# Fitting a nanobody to a Campylobacter acyl-CoA thioesterase

The surface this nanobody covered on Campylobacter acyl-CoA thioesterase had two parts: a largely hydrophobic stretch of loop and short helix, and a neighboring strand with exposed backbone and charged side chains. All structures and binding effects here were computed by a model, not measured.

Target sequence: MNEYDESLQDIGLIDSAEIFQGLLNIPATINSTLCGGIVDMKPNYAKTTLMTSNEMVFDDEKLVHGGFIFGAAEWAAHVAINTLHSVTIGAKVNLYAPAKVGDMVEFEAHAYYEESKKREVKVIGTIKEIKIFEGTYQIVVLEEHIFRLQQRKMTSDESQQ

Starting nanobody: QVQLVESGGGLVQAGGSLRLSCAASGSVSSIVVMGWYRQAPGKERELVAAIMTRSGWSYYADSVKGRFTISRDNAKNTVYLQMNSLKPEDTAVYYCAALEVFSEPPYWGQGTQVTVSS

Predicted starting complex, target first:
């Protein structure tokens, strides 16, 4: 250590990731401002909230781009699964009502076990208790990061040629 | 603003028990997780236990699993740490922490000393 320990000792500051580290198994660097913050979690369940902001606008009337609603719901789905390596492979969604910048969207996610690696997660999004979004996400749970699996698969296929 | 007040620390013999309390006051409705940290002299502060305020889903550090229990009384906005089978290695200042959704940094209590004698 040849400098202040400020980078090693958070001076009265502990970020939200540290207090969650024992609860959240996902090693995510997700931007919670864009994808929502965790309100509650337990096995196969998550509740998150998204404060919609000007970075999410679709037009001059402050319509929130639906991609941010989809992305925030997807984050809730992964939190409900809460595994080290999970990847979304599909989704079916309905956007029932628009969001305007300034709206707070709450997401509730329930994960259902289908097979050894595959999960279905149902996510409901609401503004002030009114449903605006419904999605079903298909997520696979992997033993290692998808980019490691892709590398191994490519090497194996080359060996078989 | 949220204020956290710890109590329940003290001196106890190895094998004994203590119960720490952390009362939260102020604008507490947005708190989503509360936890206990500890810091022994010359050591880094470490997370001991945490609890989601709504579901009660809890985390424990490996060093305290089976000995410590975190719980919450939602009506009193108070989190407890029941510490059983205490060891001299548990000697530290224990700090309560609370996090609001989106908030950084967490709120901190002033700490309460726990001393376990052999």
């Amino acid at each position: 250590m040849n400098e202040y320990d400020e980078s090693l000792q958070d001076i009265g500051l502990i970020d939200s990731a540290e207090i969650f580290q024992g609860l959240l198994n996902i090693p995510a660097t997700i931007n919670s401002t864009l994808c929502g913050g965790i309100v509650d979690m337990k096995p196969n369940y998550a509740k998150t909230t998204l404060m919609t902001s000007n970075e999410m606008v679709f037009d001059d009337e402050k319509l929130v781009h639906g991609g941010f609603i989809f992305g925030a719901a997807e984050w809730a789905a992964h939190v409900a699964i809460n595994t080290l390596h999970s990847v979304t492979i599909g989704a079916k969604v309905n956007l029932y009502a628009p969001a305007k910048v300034g709206d707070m969207v709450e997401f509730e996610a329930h994960a259902y076990y289908e097979e050894s690696k595959k999960r279905e997660v149902k996510v409901i999004g609401t503004i002030k208790e009114i449903k605006i979004f419904e999605g079903t996400y298909q997520i696979v749970v992997l033993e290692e990061h998808i980019f490691r699996l892709q590398q191994r698969k490519m090497t194996s296929d080359e060996s078989q040629q | 603003q949220v204020q956290l007040v710890e109590s329940g620390g003290g001196l106890v013999q190895a094998g004994g028990s203590l119960r720490l309390s952390c009362a939260a006051s102020g604008s507490v409705s947005s708190i989503v997780v509360m936890g206990w940290y500890r810091q022994a002299p010359g050591k880094e502060r470490e997370l001991v236990a945490a609890i989601m305020t709504r579901s009660g889903w809890s985390y424990y550090a490996d060093s305290v699993k089976g000995r410590f229990t975190i719980s919450r009384d939602n009506a009193k906005n108070t989190v407890y740490l029941q510490m059983n089978s205490l060891k001299p290695e548990d000697t530290a200042v224990y700090y309560c922490a609370a996090l609001e959704v989106f908030s950084e940094p967490p709120y901190w209590g002033q700490g309460t000393q726990v001393t376990v004698s052999s």

Numbering runs sequentially along each chain, without an antibody scheme. The target's hydrophobic stretch included Ile14, Ile19, Phe20 and Leu23, and its strand ran from Gly37 to Lys42. Each variant mutated the working design, the best binder so far, and was compared with it.

## Y59L/S103L

The binder's Tyr59, in CDR2, lay against target Gly22 and Leu23, while Ser103, in CDR3, grazed target Ser16. With leucine at both positions, the model rated binding less likely, and the starting design stayed.

Leu59 kept the same neighbors and Leu103 reached target Ala28 and Thr29. However, the pose shifted and CDR3 lost contacts with target Ile19 and Thr49, perhaps outweighing the new packing.

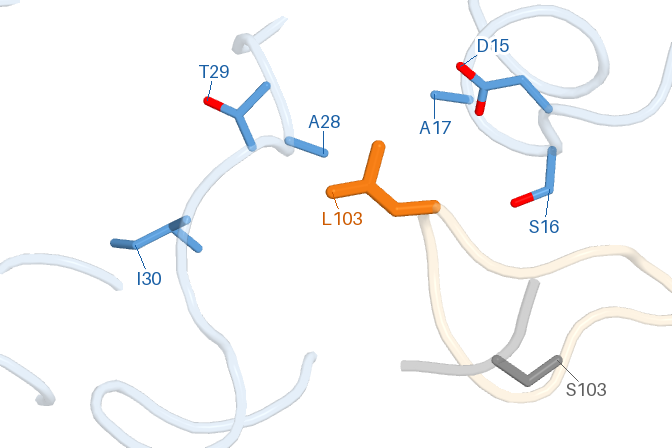
S103L near target Ala28 and Thr29, with the old binder laid onto the new pose: old side chain gray, new one orange, target residues blue. Each close-up shows one of several predicted models, with close polar atoms joined by dashes; the description keeps to bonds found in a majority of the models.

## V101G

Val101, in the binder's CDR3, rested on target Gly37. Reducing it to glycine made the nanobody more likely to bind, by the model, and V101G entered the working design.

Gly101 had no steady target contact. The binder repositioned, bringing its Leu47 and Ala50 onto target Phe20 and its Phe102 onto target Leu24, though some other contacts were lost. Removing the branched side chain probably let the loop settle differently.

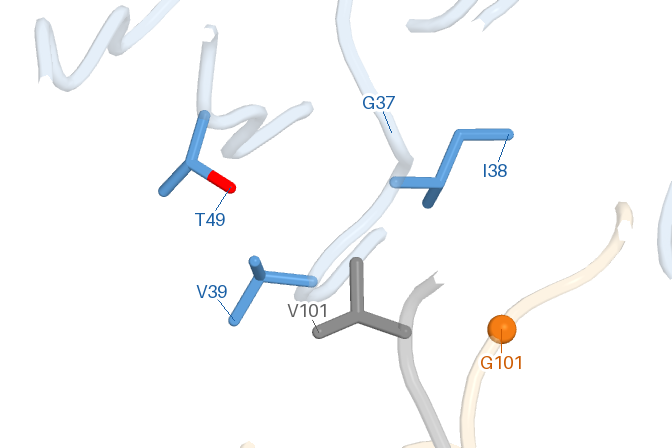
V101G beside target Gly37, Ile38 and Val39.

## Y59F

This mutation removed only the hydroxyl from binder Tyr59, the ring against target Gly22 and Leu23. The variant was less likely to bind in the model and was dropped.

Phe59 touched the same residues. A polar tip may suit this position, but the contacts did not explain the loss.

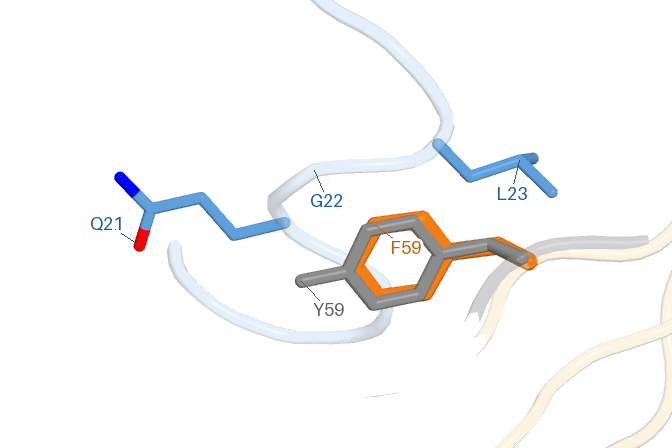
Y59F beside target Gly22 and Leu23.

## S103N

In the working design, binder Ser103 hydrogen-bonded to target Ser32. Asparagine left the predicted chance of binding about the same, so serine stayed.

Asn103 bonded instead to the backbone of target Ala28 and Ile30, apparently an even trade of polar partners.

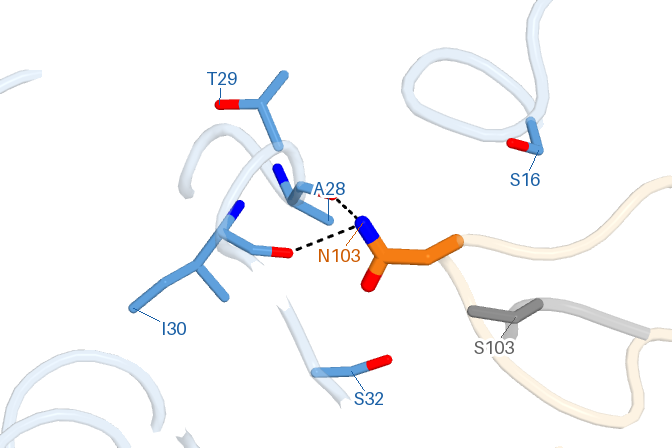
S103N among target Ala28, Ile30 and Ser32.

## V32L/E104R

The binder's Val32, in CDR1, packed against target Val39, and its Glu104, in CDR3, only brushed target Ser16. The model judged the double mutant more likely to bind, and both mutations were carried forward.

Leu32 spanned target Ile38 and Val39, while neighboring binder Val33 gained target Leu23 and Leu24. Arg104 still made little contact. Broader hydrophobic packing was a plausible cause, but the charge reversal could also have contributed.

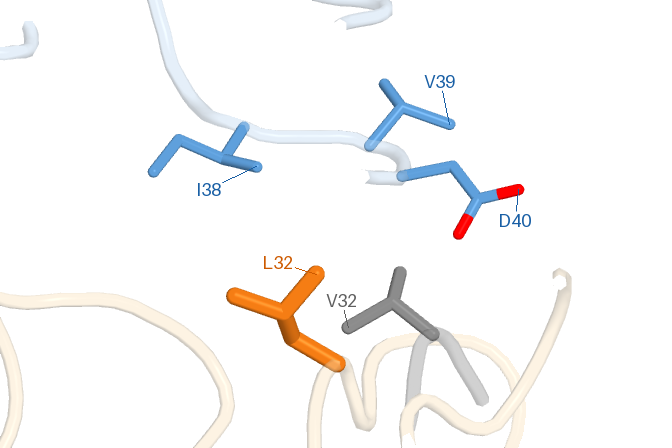
V32L against target Ile38 and Val39.

## L32N/Y59Q

Polar amides replaced binder Leu32, on target Ile38 and Val39, and binder Tyr59, on target Gly22 and Leu23. Binding became far less likely, according to the model, and neither was kept.

Asn32 hydrogen-bonded to the backbone of target Ile38, and Gln59 kept the tyrosine's neighbors. Elsewhere, binder Arg54 lost its bond to the backbone of target Val39. The new polar contacts may have been poor compensation for lost hydrophobic surface.

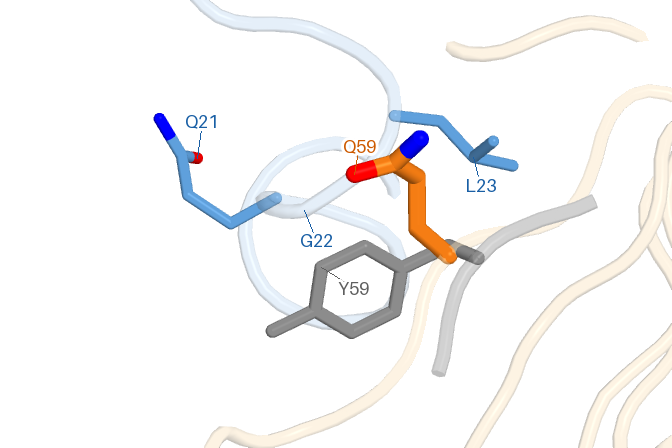
Y59Q next to target Gly22 and Leu23.

## G35K/I51R

Binder Gly35, at the end of CDR1, was in faint contact with target Phe20, as was binder Ile51, in CDR2, with target Leu23. Long, positive side chains at both sites left the variant much less likely to bind in the model. It was discarded.

Lys35 bonded to the backbone of target Glu18 and Ile19, Arg51 found no steady partner, and the pose moved. Crowding near target Phe20 was one possible cause, although the arginine might have disturbed the binder itself.

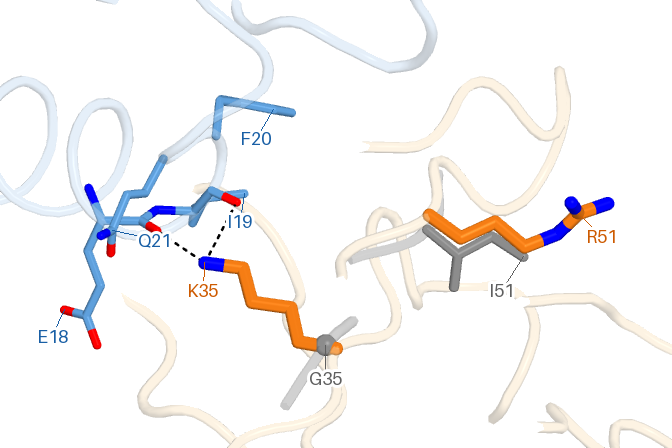
G35K/I51R, with target Glu18, Ile19, Phe20 and Gln21.

## G35I/F102D

Here binder Gly35, beside target Phe20, became isoleucine. Aspartate replaced binder Phe102, whose ring nestled among target Leu24, Ile26, Ala28 and Trp75. The predicted likelihood of binding fell sharply, and the pair was rejected.

Ile35 reached target Ile19 and Asp102 hydrogen-bonded to target Ser32, but the ring's packing was gone and the pose shifted. Either added bulk at 35 or a charge in hydrophobic surroundings could have been responsible.

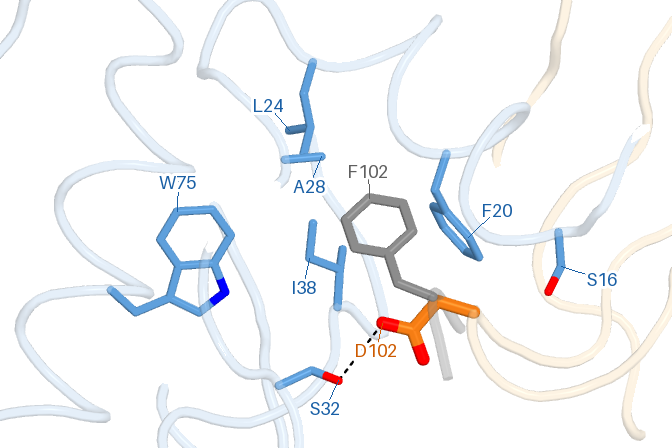
F102D amid target Phe20, Leu24, Ser32 and Trp75.

## V33M/R54V

Binder Val33 sat against target Phe20, Leu23 and Leu24. Binder Arg54, in CDR2, lay along target Val39 and Asp40 and hydrogen-bonded to the Val39 backbone. By the model, this variant was far less likely to bind, so the working design stood.

Met33 retained the valine's partners, but Val54 touched only Asp40, and the binder's framework lost packing on target Ile14 and Phe20. Valine could not supply arginine's side-chain hydrogen bonding, which may have mattered, as may methionine's extra length.

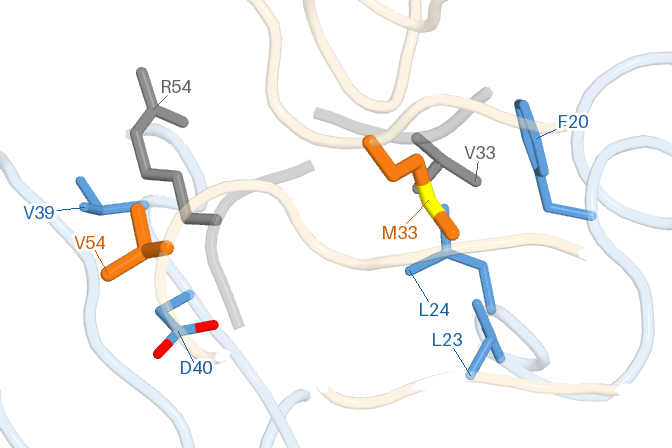
V33M/R54V, with target Phe20, Leu23, Val39 and Asp40.

## V33A/R54S

Both binder residues were next made smaller: Val33 on the target's hydrophobic patch and Arg54 along its strand. The model found the result less likely to bind, and it was set aside.

Ala33 held only target Phe20. Ser54 hydrogen-bonded to target Asp40 but no longer reached Val39. Shorter reach at either site could account for the decline.

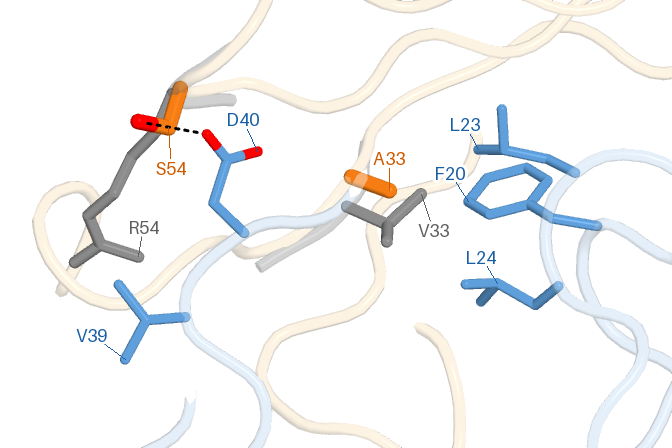
V33A/R54S near target Phe20, Leu24, Val39 and Asp40.

## R54K/Y59K

Lysine replaced both binder Arg54, bonded to the backbone of target Val39, and binder Tyr59, against target Gly22 and Leu23. This made binding much less likely in the model, and neither mutation was retained.

Both lysines kept the old packing partners, but the bond to Val39 disappeared. Positive charge alone may not substitute for arginine's geometry, though the simultaneous loss of tyrosine left that uncertain.

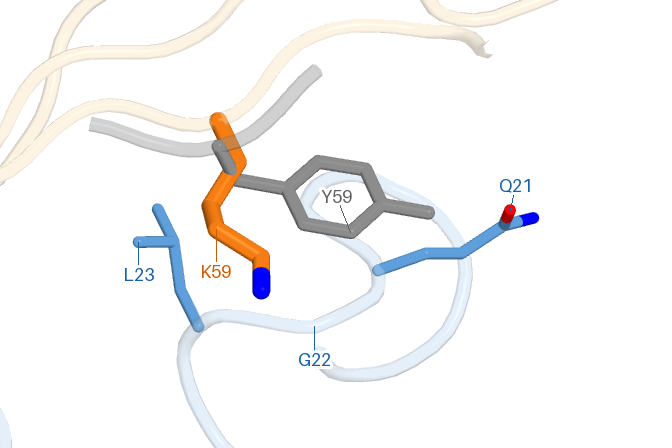
Y59K alongside target Gly22 and Leu23.

## S55F

Binder Ser55, in CDR2, hydrogen-bonded to target Asp40 and the backbone of Met41, and touched Lys42. With phenylalanine there, the nanobody was far less likely to bind, by the model, and serine stayed.

The model could not place this variant reliably, so its contacts were unknown. A large ring without a hydroxyl probably could not fit this tight polar site.

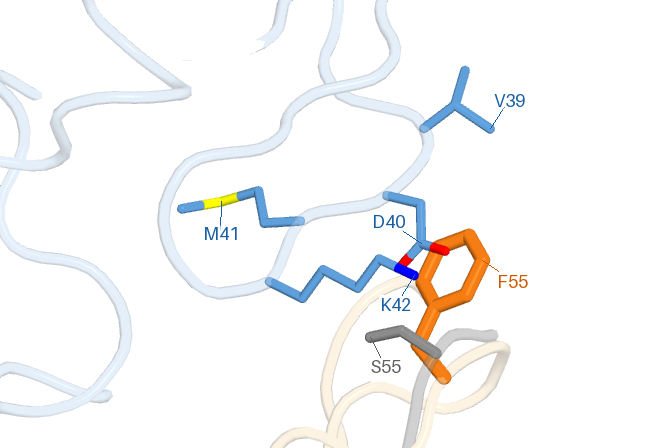
S55F near target Asp40, Met41 and Lys42, with the variant laid onto the earlier design's pose.

## P105V

Pro105, in the binder's CDR3, had no consistent contact with the target. Valine raised the modelled likelihood of binding, and P105V joined the working design.

Val105 itself only skimmed target Ser16. Nearby, binder Gly101 formed a backbone-to-backbone hydrogen bond with target Ile38, and the backbone of binder Phe102 bonded to target Ser32. Binder Val33 lost target Leu23 and Leu24. Releasing proline's constraint probably let CDR3 align with the target's strand.

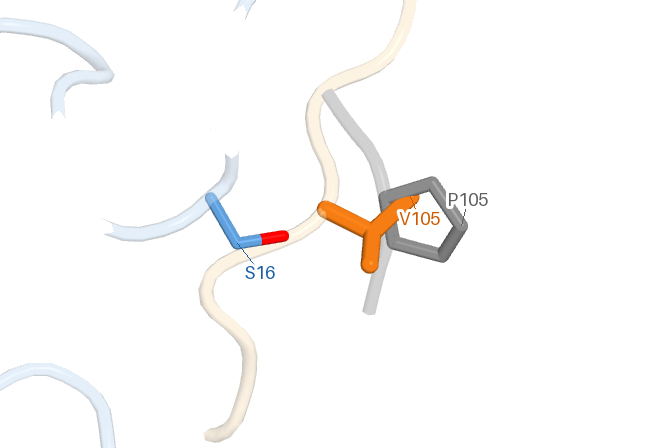
P105V near target Ser16.

## G35H

Binder Gly35, at the fringe of target Phe20, was changed to histidine alone. The model considered binding far less likely, and glycine was kept.

His35 made only glancing contact with target Ile19 and Gln21. The pose shifted, and binder Leu32 lost target Ile38 and Asp40. Together with the lysine and isoleucine variants, this suggested that the binder needed empty space here.

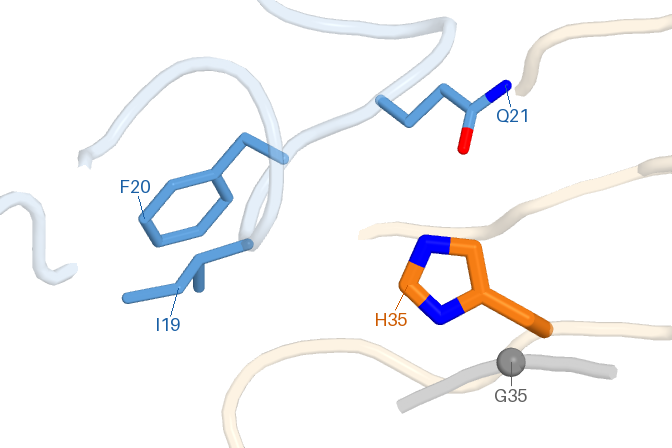
G35H beside target Ile19, Phe20 and Gln21.

## F102Y

Binder Phe102 now lay over target Gly36 and Gly37, its backbone bonded to target Ser32. Adding a hydroxyl left the variant about as likely to bind in the model, so phenylalanine remained.

Tyr102 preserved the glycine packing and added hydrogen bonds to target Thr49. These may only have repaid the cost of taking the hydroxyl out of water.

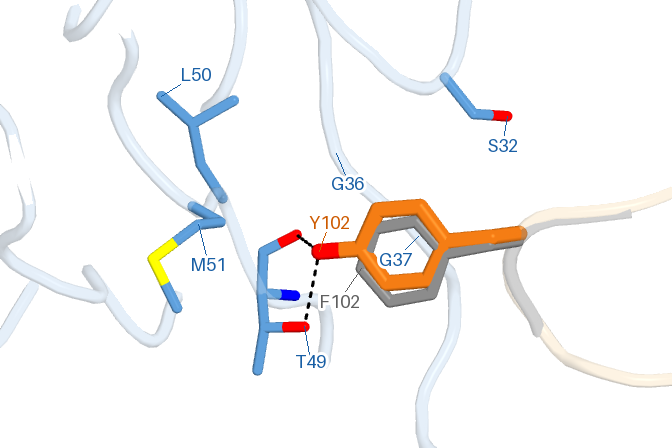
F102Y among target Ser32, Gly36, Gly37 and Thr49.

## I51T

Binder Ile51 made only marginal contact with target Leu23. The model saw essentially no change in the chance of binding with threonine, and it was not adopted.

Thr51 was equally peripheral, suggesting that the interface depended little on this side chain.

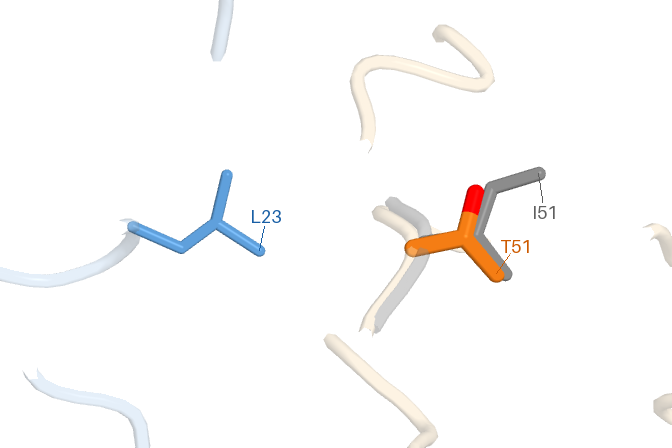
I51T near target Leu23.

## S58R

Ser58, in the binder's CDR2, also just grazed target Leu23. Arginine made binding neither more nor less likely to any clear degree, by the model, and the working design was unchanged.

Arg58 gained no new partner, probably because it pointed toward solvent.

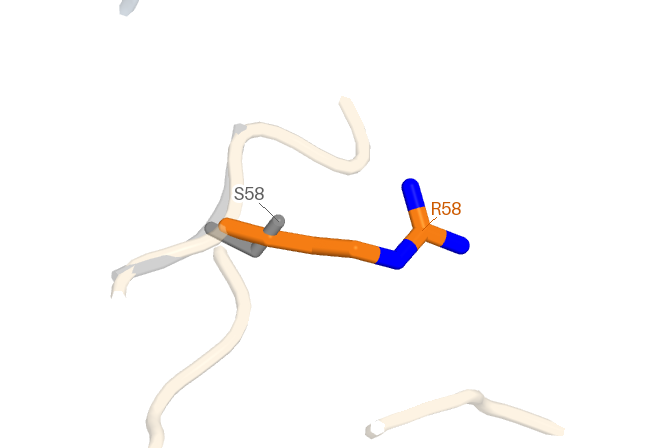
S58R, with no target residue close enough to be drawn.

## The resulting design and what the target favors

The best design carried V32L/V101G/E104R/P105V. By the model, it was far more likely to bind than the starting nanobody, and its interface was predicted with confidence.

Final nanobody: QVQLVESGGGLVQAGGSLRLSCAASGSVSSILVMGWYRQAPGKERELVAAIMTRSGWSYYADSVKGRFTISRDNAKNTVYLQMNSLKPEDTAVYYCAALEGFSRVPYWGQGTQVTVSS

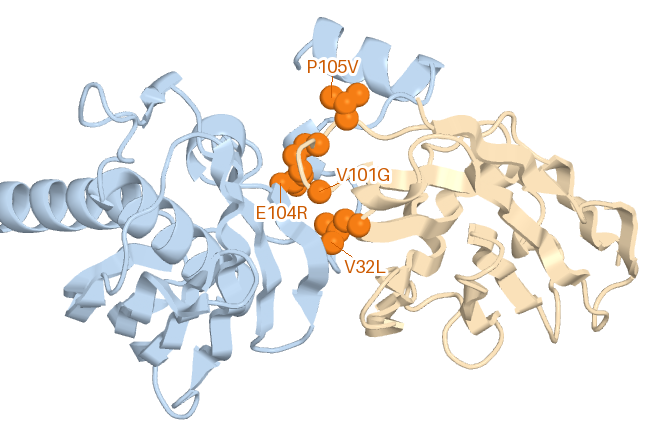
The whole final complex, target pale blue and binder pale orange, with side chains that differ from the start as orange spheres.

The predictions favored hydrophobic cover for target Ile14, Ile19 and Phe20, supplied by binder residues including Val33, Tyr37, Leu47, Leu99 and Trp108. Around target Leu23, the binder used Met52, Trp57 and Tyr59, and even phenylalanine was a poorer choice at 59.

Along the target's strand, the favored binder combined packing with hydrogen bonds: leucine at 32 against Ile38, arginine at 54 reaching the Val39 backbone, and a small, polar serine at 55 meeting Asp40 and Met41. Support for 32 and 54 came only from paired mutations.

In CDR3, the predictions preferred glycine at 101 and valine over proline at 105, and accepted either phenylalanine or tyrosine at 102. Binder Arg104 ended up bonded to the backbone of target Ser16, Ile26 and Pro27, although its contribution was never isolated.

The modelled results argued against bulk at binder positions 35 and 55 and, less directly, against replacing the hydrophobic residues at 32 and 102 with small polar ones. They also gave little reason to chase extra hydrogen bonds while neglecting how the binder sat on the target as a whole.